# Designing a minibinder for the pilus assembly protein CpaE

How does a small protein grip a surface that mixes greasy side chains, charges and exposed backbone? It has to cover nonpolar groups while replacing the hydrogen bonds that polar groups would make with water. That is the problem posed by this site on CpaE, a pilus assembly protein from Actinomycetes.

Target sequence: MLSTELARRLLDAGLNWSPLPGDRFVVDRPALGEEVFYLADMTVEVHTFVGGSVIGFNGVTEWALDSVNLEETLWLPREDQLRAVLGHDFVGLGMQGREYAVVALVEGASQTFVHPDAEEAYGLALLAVLRGRG

Starting minibinder, 87 residues: MPEVESAELIEADRYEKNGREIYSGIFLVRFDGEDYYVIIQVVRSKDPEVVFVAVTPMSEEHYEALKPALDEMIDELLSEFGEEWNQ

The predicted pose of the binder on its target:
Amino acid sequence: MLSTELARRLLDAGLNWSPLPGDRFVVDRPALGEEVFYLADMTVEVHTFVGGSVIGFNGVTEWALDSVNLEETLWLPREDQLRAVLGHDFVGLGMQGREYAVVALVEGASQTFVHPDAEEAYGLALLAVLRGRG
Amino acid sequence: MPEVESAELIEADRYEKNGREIYSGIFLVRFDGEDYYVIIQVVRSKDPEVVFVAVTPMSEEHYEALKPALDEMIDELLSEFGEEWNQ
Repeated sequence: MLSTELARRLLDAGLNWSPLPGDRFVVDRPALGEEVFYLADMTVEVHTFVGGSVIGFNGVTEWALDSVNLEETLWLPREDQLRAVLGHDFVGLGMQGREYAVVALVEGASQTFVHPDAEEAYGLALLAVLRGRG
Repeated sequence: MPEVESAELIEADRYEKNGREIYSGIFLVRFDGEDYYVIIQVVRSKDPEVVFVAVTPMSEEHYEALKPALDEMIDELLSEFGEEWNQ
């Protein structure tokens, strides 16, 4: 699982969270320690008084997601989410011995990020990419 | 079938963000002698209202057993601030 240390570095580098069911996060509150939470459900109530129309899920969901940001929440993206954010900067995934090797374009040049945990390797690659963008 | 043994509201907060009132509660829930944390956040708006539920790791069977208790937990959260849940 992606480390909270790397997740915080990604946040500081500009990674944005658009929460969806199944997303993982931690809450920096004394009562919760370092418990990992999963967003289990999001329910949107649409009243029929709006002419029977269902409000577009993206518009309503985006508005509601801004409201979900609990103070001091930290998204822990999954491997597939990290890969999706890398997008066209992702070059490839390989193995070096028992470690994963993620290759990404950082300011147009290929770099390799190696870690025993695939999510951490993807996270390191994304961190370098985000810092290179800006 | 697991059964919720208890659900204790351990933290409750109300705040405003972007012109909307938000009620956030942290519950300590017990199933089969095991403790789980459950966060419920209710975003109050005339249209639409949104409820978010986040949980510490639990089985799908435990989450299915939790669902029937959610309305009562929401009622308890909102009652801390003199509000009613009309679902």

All structures here are computed, as is every verdict on whether a change strengthens, weakens or maintains binding. Each mutant is made from the parent, the best design so far, and compared with it. Residues belong to the binder unless assigned to the target.

## 1. Positions 15, 54 and 55

What does p.Tyr15Phe/p.Ala54Phe/p.Val55Thr do? Tyr15 grazes target Asn69 and Leu70. On strand 4, Ala54 sits against target Phe25, Phe37 and Leu39, while Val55 touches target Ala40 and pairs with the backbone of target Tyr38.

The mutant is predicted to be harmful and yields no reliable complex. A phenyl ring may not fit where a methyl sat, though the other mutations could contribute.

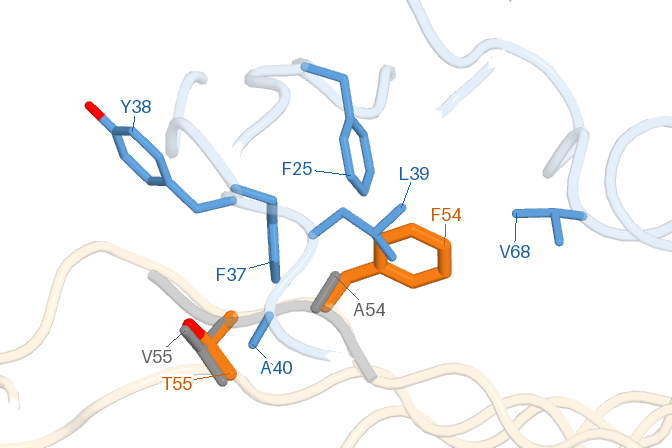
p.Ala54Phe/p.Val55Thr overlaid on the parent's pose near target Phe25, Phe37, Tyr38 and Leu39, with old side chains gray, new ones orange and target residues blue. Only one of the repeated predictions is pictured each time, with dashes for its possible hydrogen bonds; the text follows the consensus of the predictions, so the two can differ.

## 2. Positions 49, 55 and 63

How does p.Glu49Leu/p.Val55Pro/p.Tyr63Leu fare? Glu49 and Val55 form backbone hydrogen bonds with target Glu45 and Tyr38, respectively, and Tyr63, on helix 1, leans on target Ala40.

The prediction is very harmful, with no trustworthy placement. Proline lacks an amide hydrogen and pairs poorly in a strand, making it a likely culprit.

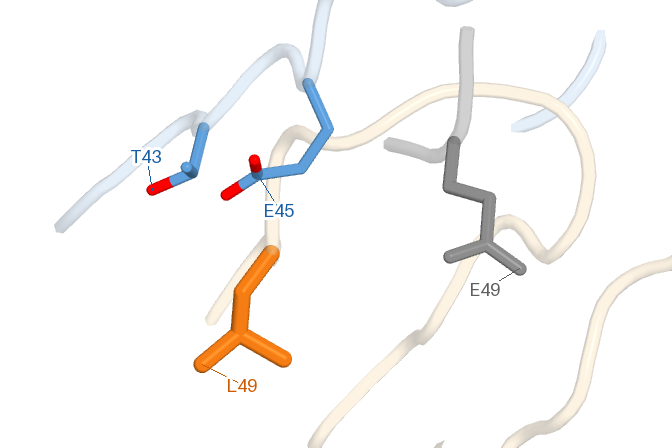
p.Glu49Leu overlaid on the parent's pose beside target Thr43 and Glu45.

## 3. Positions 17, 39 and 51

What follows from the conservative substitutions p.Lys17Arg/p.Ile39Val/p.Val51Leu? Lys17 hydrogen-bonds to the backbone of target Asp66, Ile39 touches target Phe37, and Val51 pairs with target Thr43.

Together they are predicted to be harmful, and the binding mode becomes uncertain. Valine may cover the aromatic ring less well, or leucine may suit the strand less.

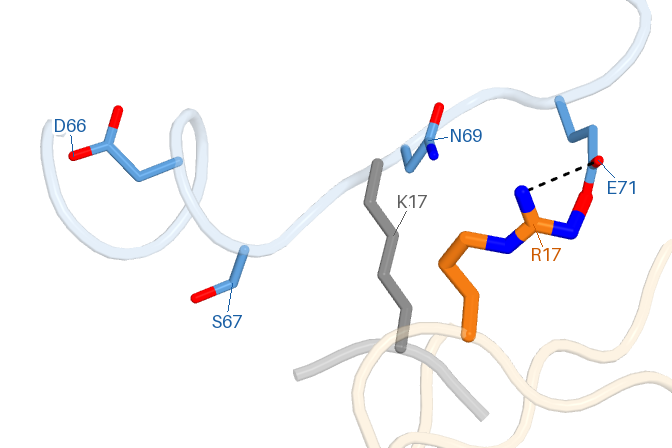
p.Lys17Arg with target Asp66, Ser67, Asn69 and Glu71.

## 4. Positions 17 and 52

And p.Lys17Arg/p.Phe52Val? Lys17 has its bond to target Asp66, while Phe52, on strand 4, lies among target Leu39, Met42, Ala64 and Val68.

This pair is predicted to be helpful and gives us a new parent. Arg17 only brushes target Asp66, Val52 rests on target Met42, and Asp47 loses its bond to the backbone of target His47. Thinner contacts do not explain a gain; perhaps the β-branched valine lets the strand settle more easily.

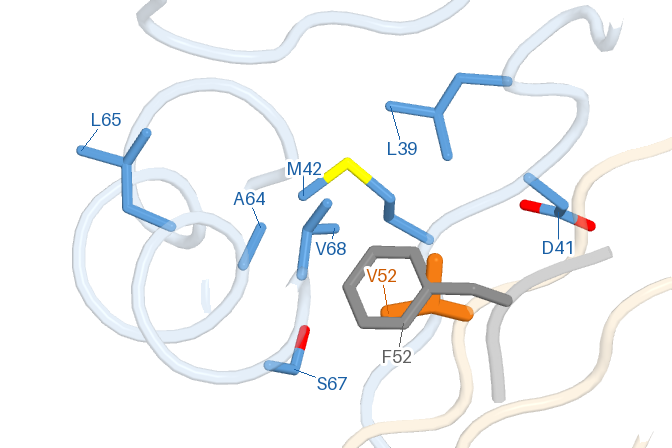
p.Phe52Val among target Leu39, Met42, Ala64 and Val68.

## 5. Positions 11 and 57

What comes of p.Glu11Tyr/p.Pro57Val? Glu11, on strand 1, forms a salt bridge with target Arg29, and the loop residue Pro57 lies against target Tyr38.

The model finds this very harmful and cannot place the binder reliably. Neutral tyrosine cannot make that salt bridge, which may explain part of the loss.

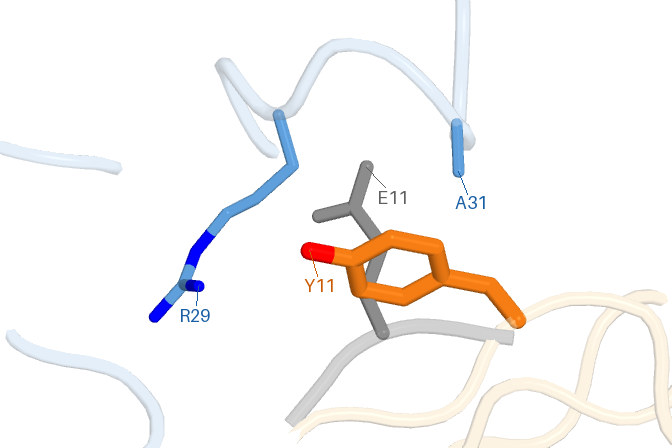
p.Glu11Tyr near target Arg29 and Ala31.

## 6. Positions 13, 53 and 54

Where does p.Asp13Asn/p.Val53Asp/p.Ala54Glu lead? Asp13 also forms a salt bridge with target Arg29, Val53 bonds to the backbone of target Ala40 and Asp41, and Ala54 faces target Phe25, Phe37 and Leu39.

It is predicted to be severely harmful, leaving no credible complex. Each mutation offers a possible reason: a lost ion pair, an acid near target Asp41, and a charge pushed into a nonpolar patch.

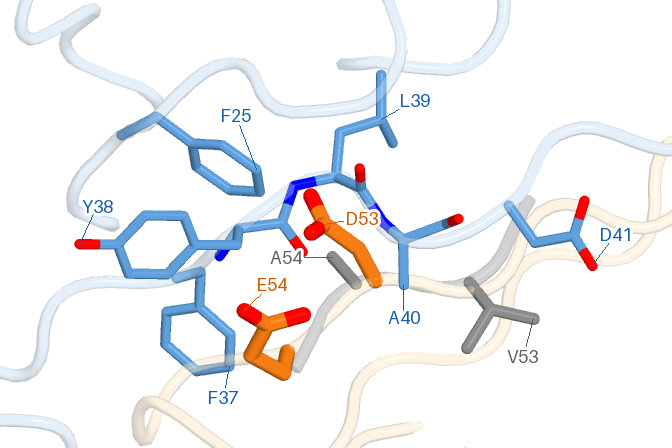
p.Val53Asp/p.Ala54Glu overlaid on the parent's pose near target Phe25, Phe37, Leu39 and Asp41.

## 7. Positions 50 and 51

What happens to strand 4 with p.Val50Thr/p.Val51Ala? Val50 touches target Trp63, and Val51 pairs with target Thr43.

The predicted effect is harmful, and the binder shifts. Thr50 and Ala51 merely skim target Glu62 and Met42, respectively. Gln41 finds the backbone of target Val68, but the backbone bonds to target Asp41, Thr43 and Glu45 go. Alanine, a weaker strand former, may loosen the pairing.

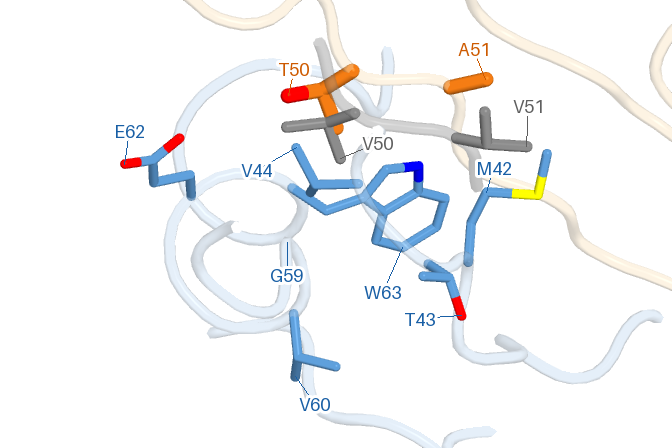
p.Val50Thr/p.Val51Ala with target Met42, Thr43, Glu62 and Trp63.

## 8. Positions 11, 26 and 63

What should we expect of p.Glu11Asn/p.Ile26Tyr/p.Tyr63Leu? Glu11 pairs its charge with target Arg29, Ile26 on strand 2 meets target Leu32, and Tyr63 meets target Ala40.

A strongly harmful result is predicted, without a dependable pose. Losing the acid at 11 is again a suspect, but so is crowding by Tyr26, and Leu63 cannot be cleared.

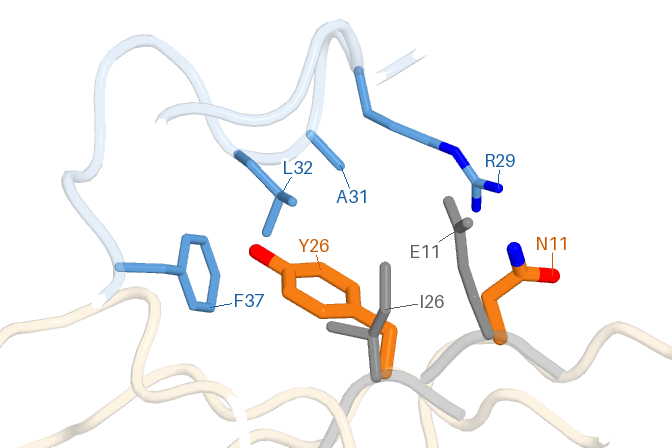
p.Ile26Tyr/p.Glu11Asn overlaid on the parent's pose near target Arg29, Leu32 and Phe37.

## 9. Positions 49 and 50

How does the interface take p.Glu49Arg/p.Val50Thr? Glu49 bonds to the backbone of target Glu45, and Val50 rests on target Trp63.

This is predicted to be harmless but no better, so the parent stays. Arg49 keeps the backbone bond, which needs no particular charge. Thr50 touches the area around target Trp63 lightly, and Arg17 gains a hydrogen bond to target Asn69. That Thr50 is tolerated here points toward Ala51 as the trouble in mutant 7.

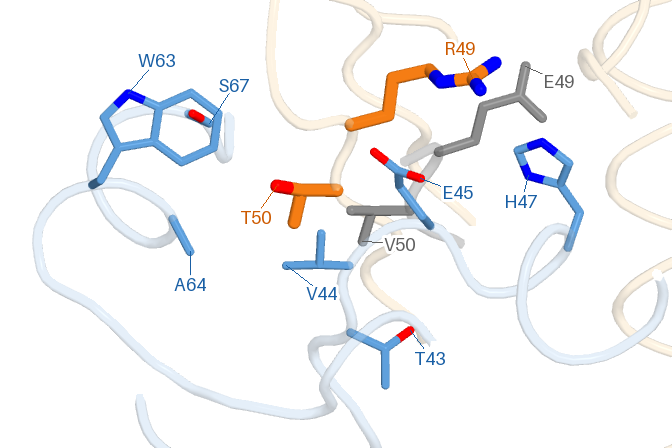
p.Glu49Arg/p.Val50Thr with target Thr43, Glu45, Trp63 and Ala64.

## 10. Positions 20 and 55

What is the effect of p.Arg20Phe/p.Val55Asp? Arg20, on strand 2, lies against target Trp63, while Val55 pairs with target Tyr38 and touches target Ala40.

The mutant is predicted to be very harmful, and no convincing complex emerges. Aspartate favors strands poorly and is costly to shield from water, although losing Arg20 could matter too.

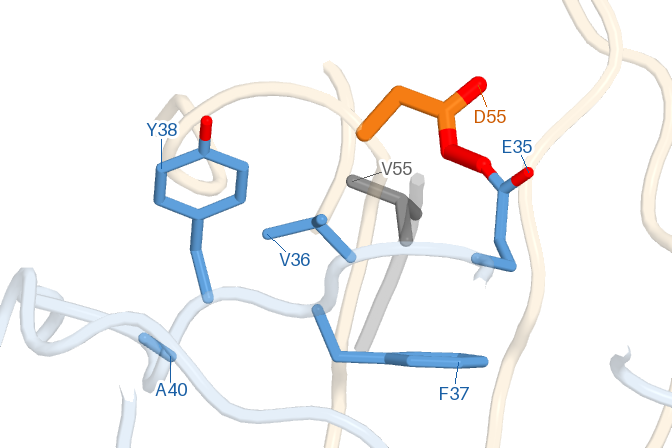
p.Val55Asp near target Phe37, Tyr38 and Ala40.

## 11. Positions 37 and 57

What about p.Tyr37Trp/p.Pro57Glu? Tyr37, on strand 3, covers target Leu32, Glu35 and Phe37, and Pro57 touches target Tyr38.

The combination is predicted to be helpful and becomes the parent. Trp37 keeps tyrosine's partners and reaches target Ala31, while Glu57 just grazes target Val36 and Tyr38. Tyr63 gains hydrogen bonds to target Asp41, although positions 49 and 51 lose their backbone pairing. The broader indole plausibly covers the nonpolar patch better, but its share cannot be separated from that of Glu57.

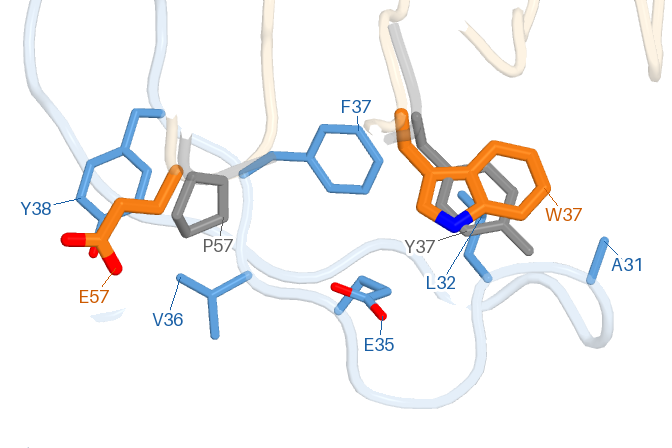
p.Tyr37Trp/p.Pro57Glu with target Ala31, Leu32, Glu35, Phe37 and Tyr38.

## 12. Positions 17, 20 and 46

What does p.Arg17Ala/p.Arg20Asn/p.Lys46Leu bring? Arg17 now lies on target Asn69 and Arg20 on target Trp63, whereas Lys46 has no lasting partner.

It is predicted to be harmful. Ala17 hardly reaches target Ser67, yet Asn20 hydrogen-bonds to that serine, and both Asn20 and Leu46 touch target Trp63. Those new contacts leave the loss unexplained; removing positive charge opposite an acidic target may be the cost.

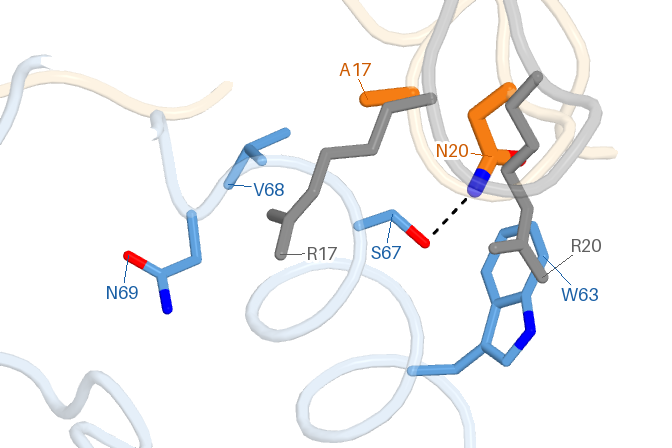
p.Arg17Ala/p.Arg20Asn with target Trp63, Ser67 and Asn69.

## 13. Positions 22 and 61

How much does p.Ile22Val/p.Glu61Ala matter? Neither Ile22, on strand 2, nor Glu61, on helix 1, touches the target consistently.

The pair is predicted to be harmless, and the parent is retained. Val22 brushes target Ser67 and Ala61 stays clear, so there is probably little to gain or lose.

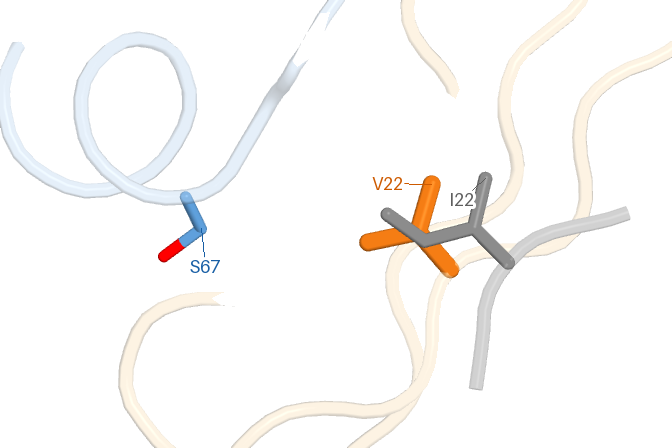
p.Ile22Val beside target Ser67.

## 14. Positions 17, 46 and 49

What happens with p.Arg17Lys/p.Lys46Pro/p.Glu49Val? Arg17 rests on target Asn69, Lys46 has no regular contact, and Glu49 skims target Val46.

The predicted result is harmless, with no advance on the parent. Lys17 grazes target Asn69, and Pro46 remains unengaged. Val49 and Val51 recover the backbone pairing with target Glu45 and Thr43, while Tyr63 loses its bonds to target Asp41. The gains and losses may cancel.

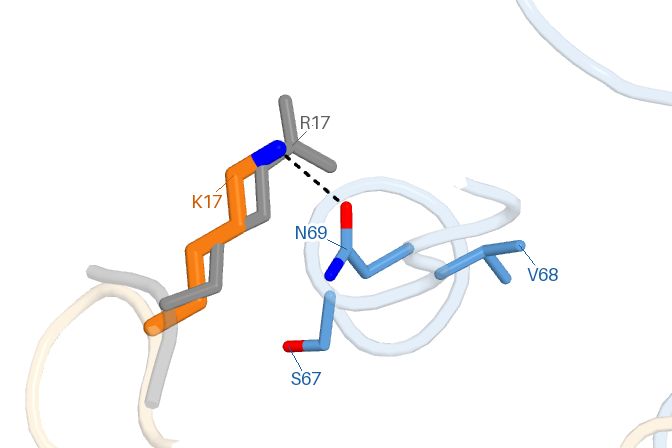
p.Arg17Lys near target Ser67, Val68 and Asn69.

## 15. Positions 43 and 49

Which way does p.Val43Met/p.Glu49Asp go? Val43, on strand 3, has no stable contact in this parent, and Glu49 only brushes target Val46.

The prediction is harmful. Met43 reaches target Ser67, Val68 and Asn69, and Asp49 bonds to target His47 and the backbone of target Glu45. However, Val50 leaves target Ala64, Val53 no longer rests on target Ala40, and Tyr63 loses its bond to the backbone of target Asp41. The added contacts may come at the expense of the central fit.

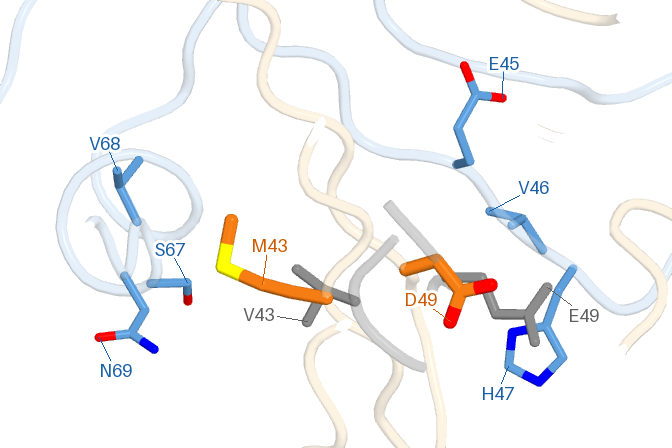
p.Glu49Asp/p.Val43Met with target Glu45, His47, Ser67, Val68 and Asn69.

## 16. Positions 17 and 56

How does p.Arg17Ser/p.Thr56Met turn out? Arg17 touches target Asn69, and Thr56, just past strand 4, sits against target Glu35 and Phe37.

This mutant is predicted to be very harmful. Ser17 loses steady contact, Met56 keeps target Glu35 but not Phe37, and Trp37 parts from target Glu35. Methionine may be too long for this corner, and, as in mutant 12, a short neutral residue at 17 may add to the cost.

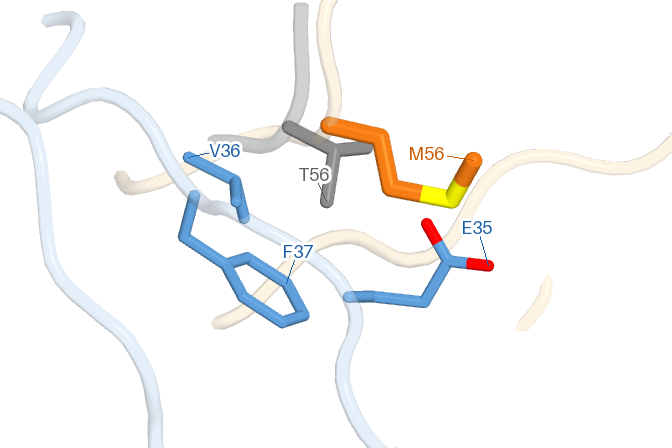
p.Thr56Met with target Glu35, Val36 and Phe37.

## 17. Positions 50, 55 and 63

What do we get from p.Val50Ser/p.Val55His/p.Tyr63Ile? Val50 touches target Trp63 and Ala64, Val55 pairs with target Tyr38, and Tyr63 lies on target Ala40 and Met42 while hydrogen-bonding to target Asp41 and Met42.

The mutant is predicted to be helpful and replaces the parent. Ser50 still touches target Trp63, His55 keeps the backbone pairing and adds contact with target Ala40, and Ile63 only grazes target Met42. Histidine may fill space the tyrosine vacates, without the drawbacks of proline or aspartate, but no mutation here is tested alone.

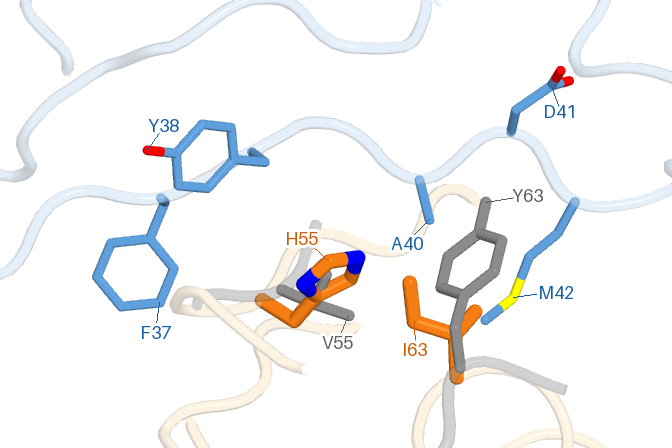
p.Val55His/p.Tyr63Ile with target Tyr38, Ala40, Asp41 and Met42.

## What the predictions favor

Mutant 17 is the best design overall, with a confidently modelled interface and predicted binding far better than at the start. It carries p.Lys17Arg/p.Tyr37Trp/p.Val50Ser/p.Phe52Val/p.Val55His/p.Pro57Glu/p.Tyr63Ile.

Final sequence: MPEVESAELIEADRYERNGREIYSGIFLVRFDGEDYWVIIQVVRSKDPESVVVAHTEMSEEHIEALKPALDEMIDELLSEFGEEWNQ

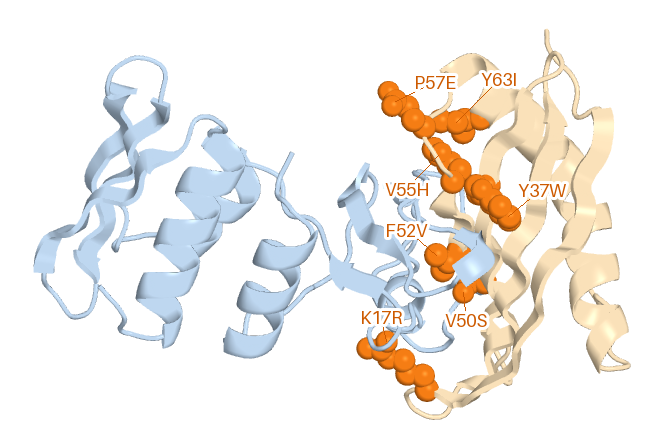
The final complex, with the target pale blue, the binder pale orange and side chains that differ from the start as orange spheres.

Because mutations came in groups, each preference is an inference. The predictions favor an intact strand 4, with Val53 and His55 pairing with the backbone of target Ala40 and Tyr38. Valine suits 51 and 52, and a small alanine suits 54, facing target Phe25 and Phe37. Around target Leu32 and Phe37, they favor a broad aromatic at 37, isoleucines at 26 and 39, and a compact threonine at 56.

At the rim, they favor acids at 11 and 13 for target Arg29, a long basic side chain at 17, and arginine at 20 against target Trp63. Position 50 accepts small polar residues, 49 tolerates several chemistries, and 63 can do without tyrosine's hydrogen bonds.

The models argue against proline or acids within positions 53 to 55, bulk at 54 or 56, and giving up the salt bridges to target Arg29. Extra contacts at the edge do not by themselves bring better predicted binding.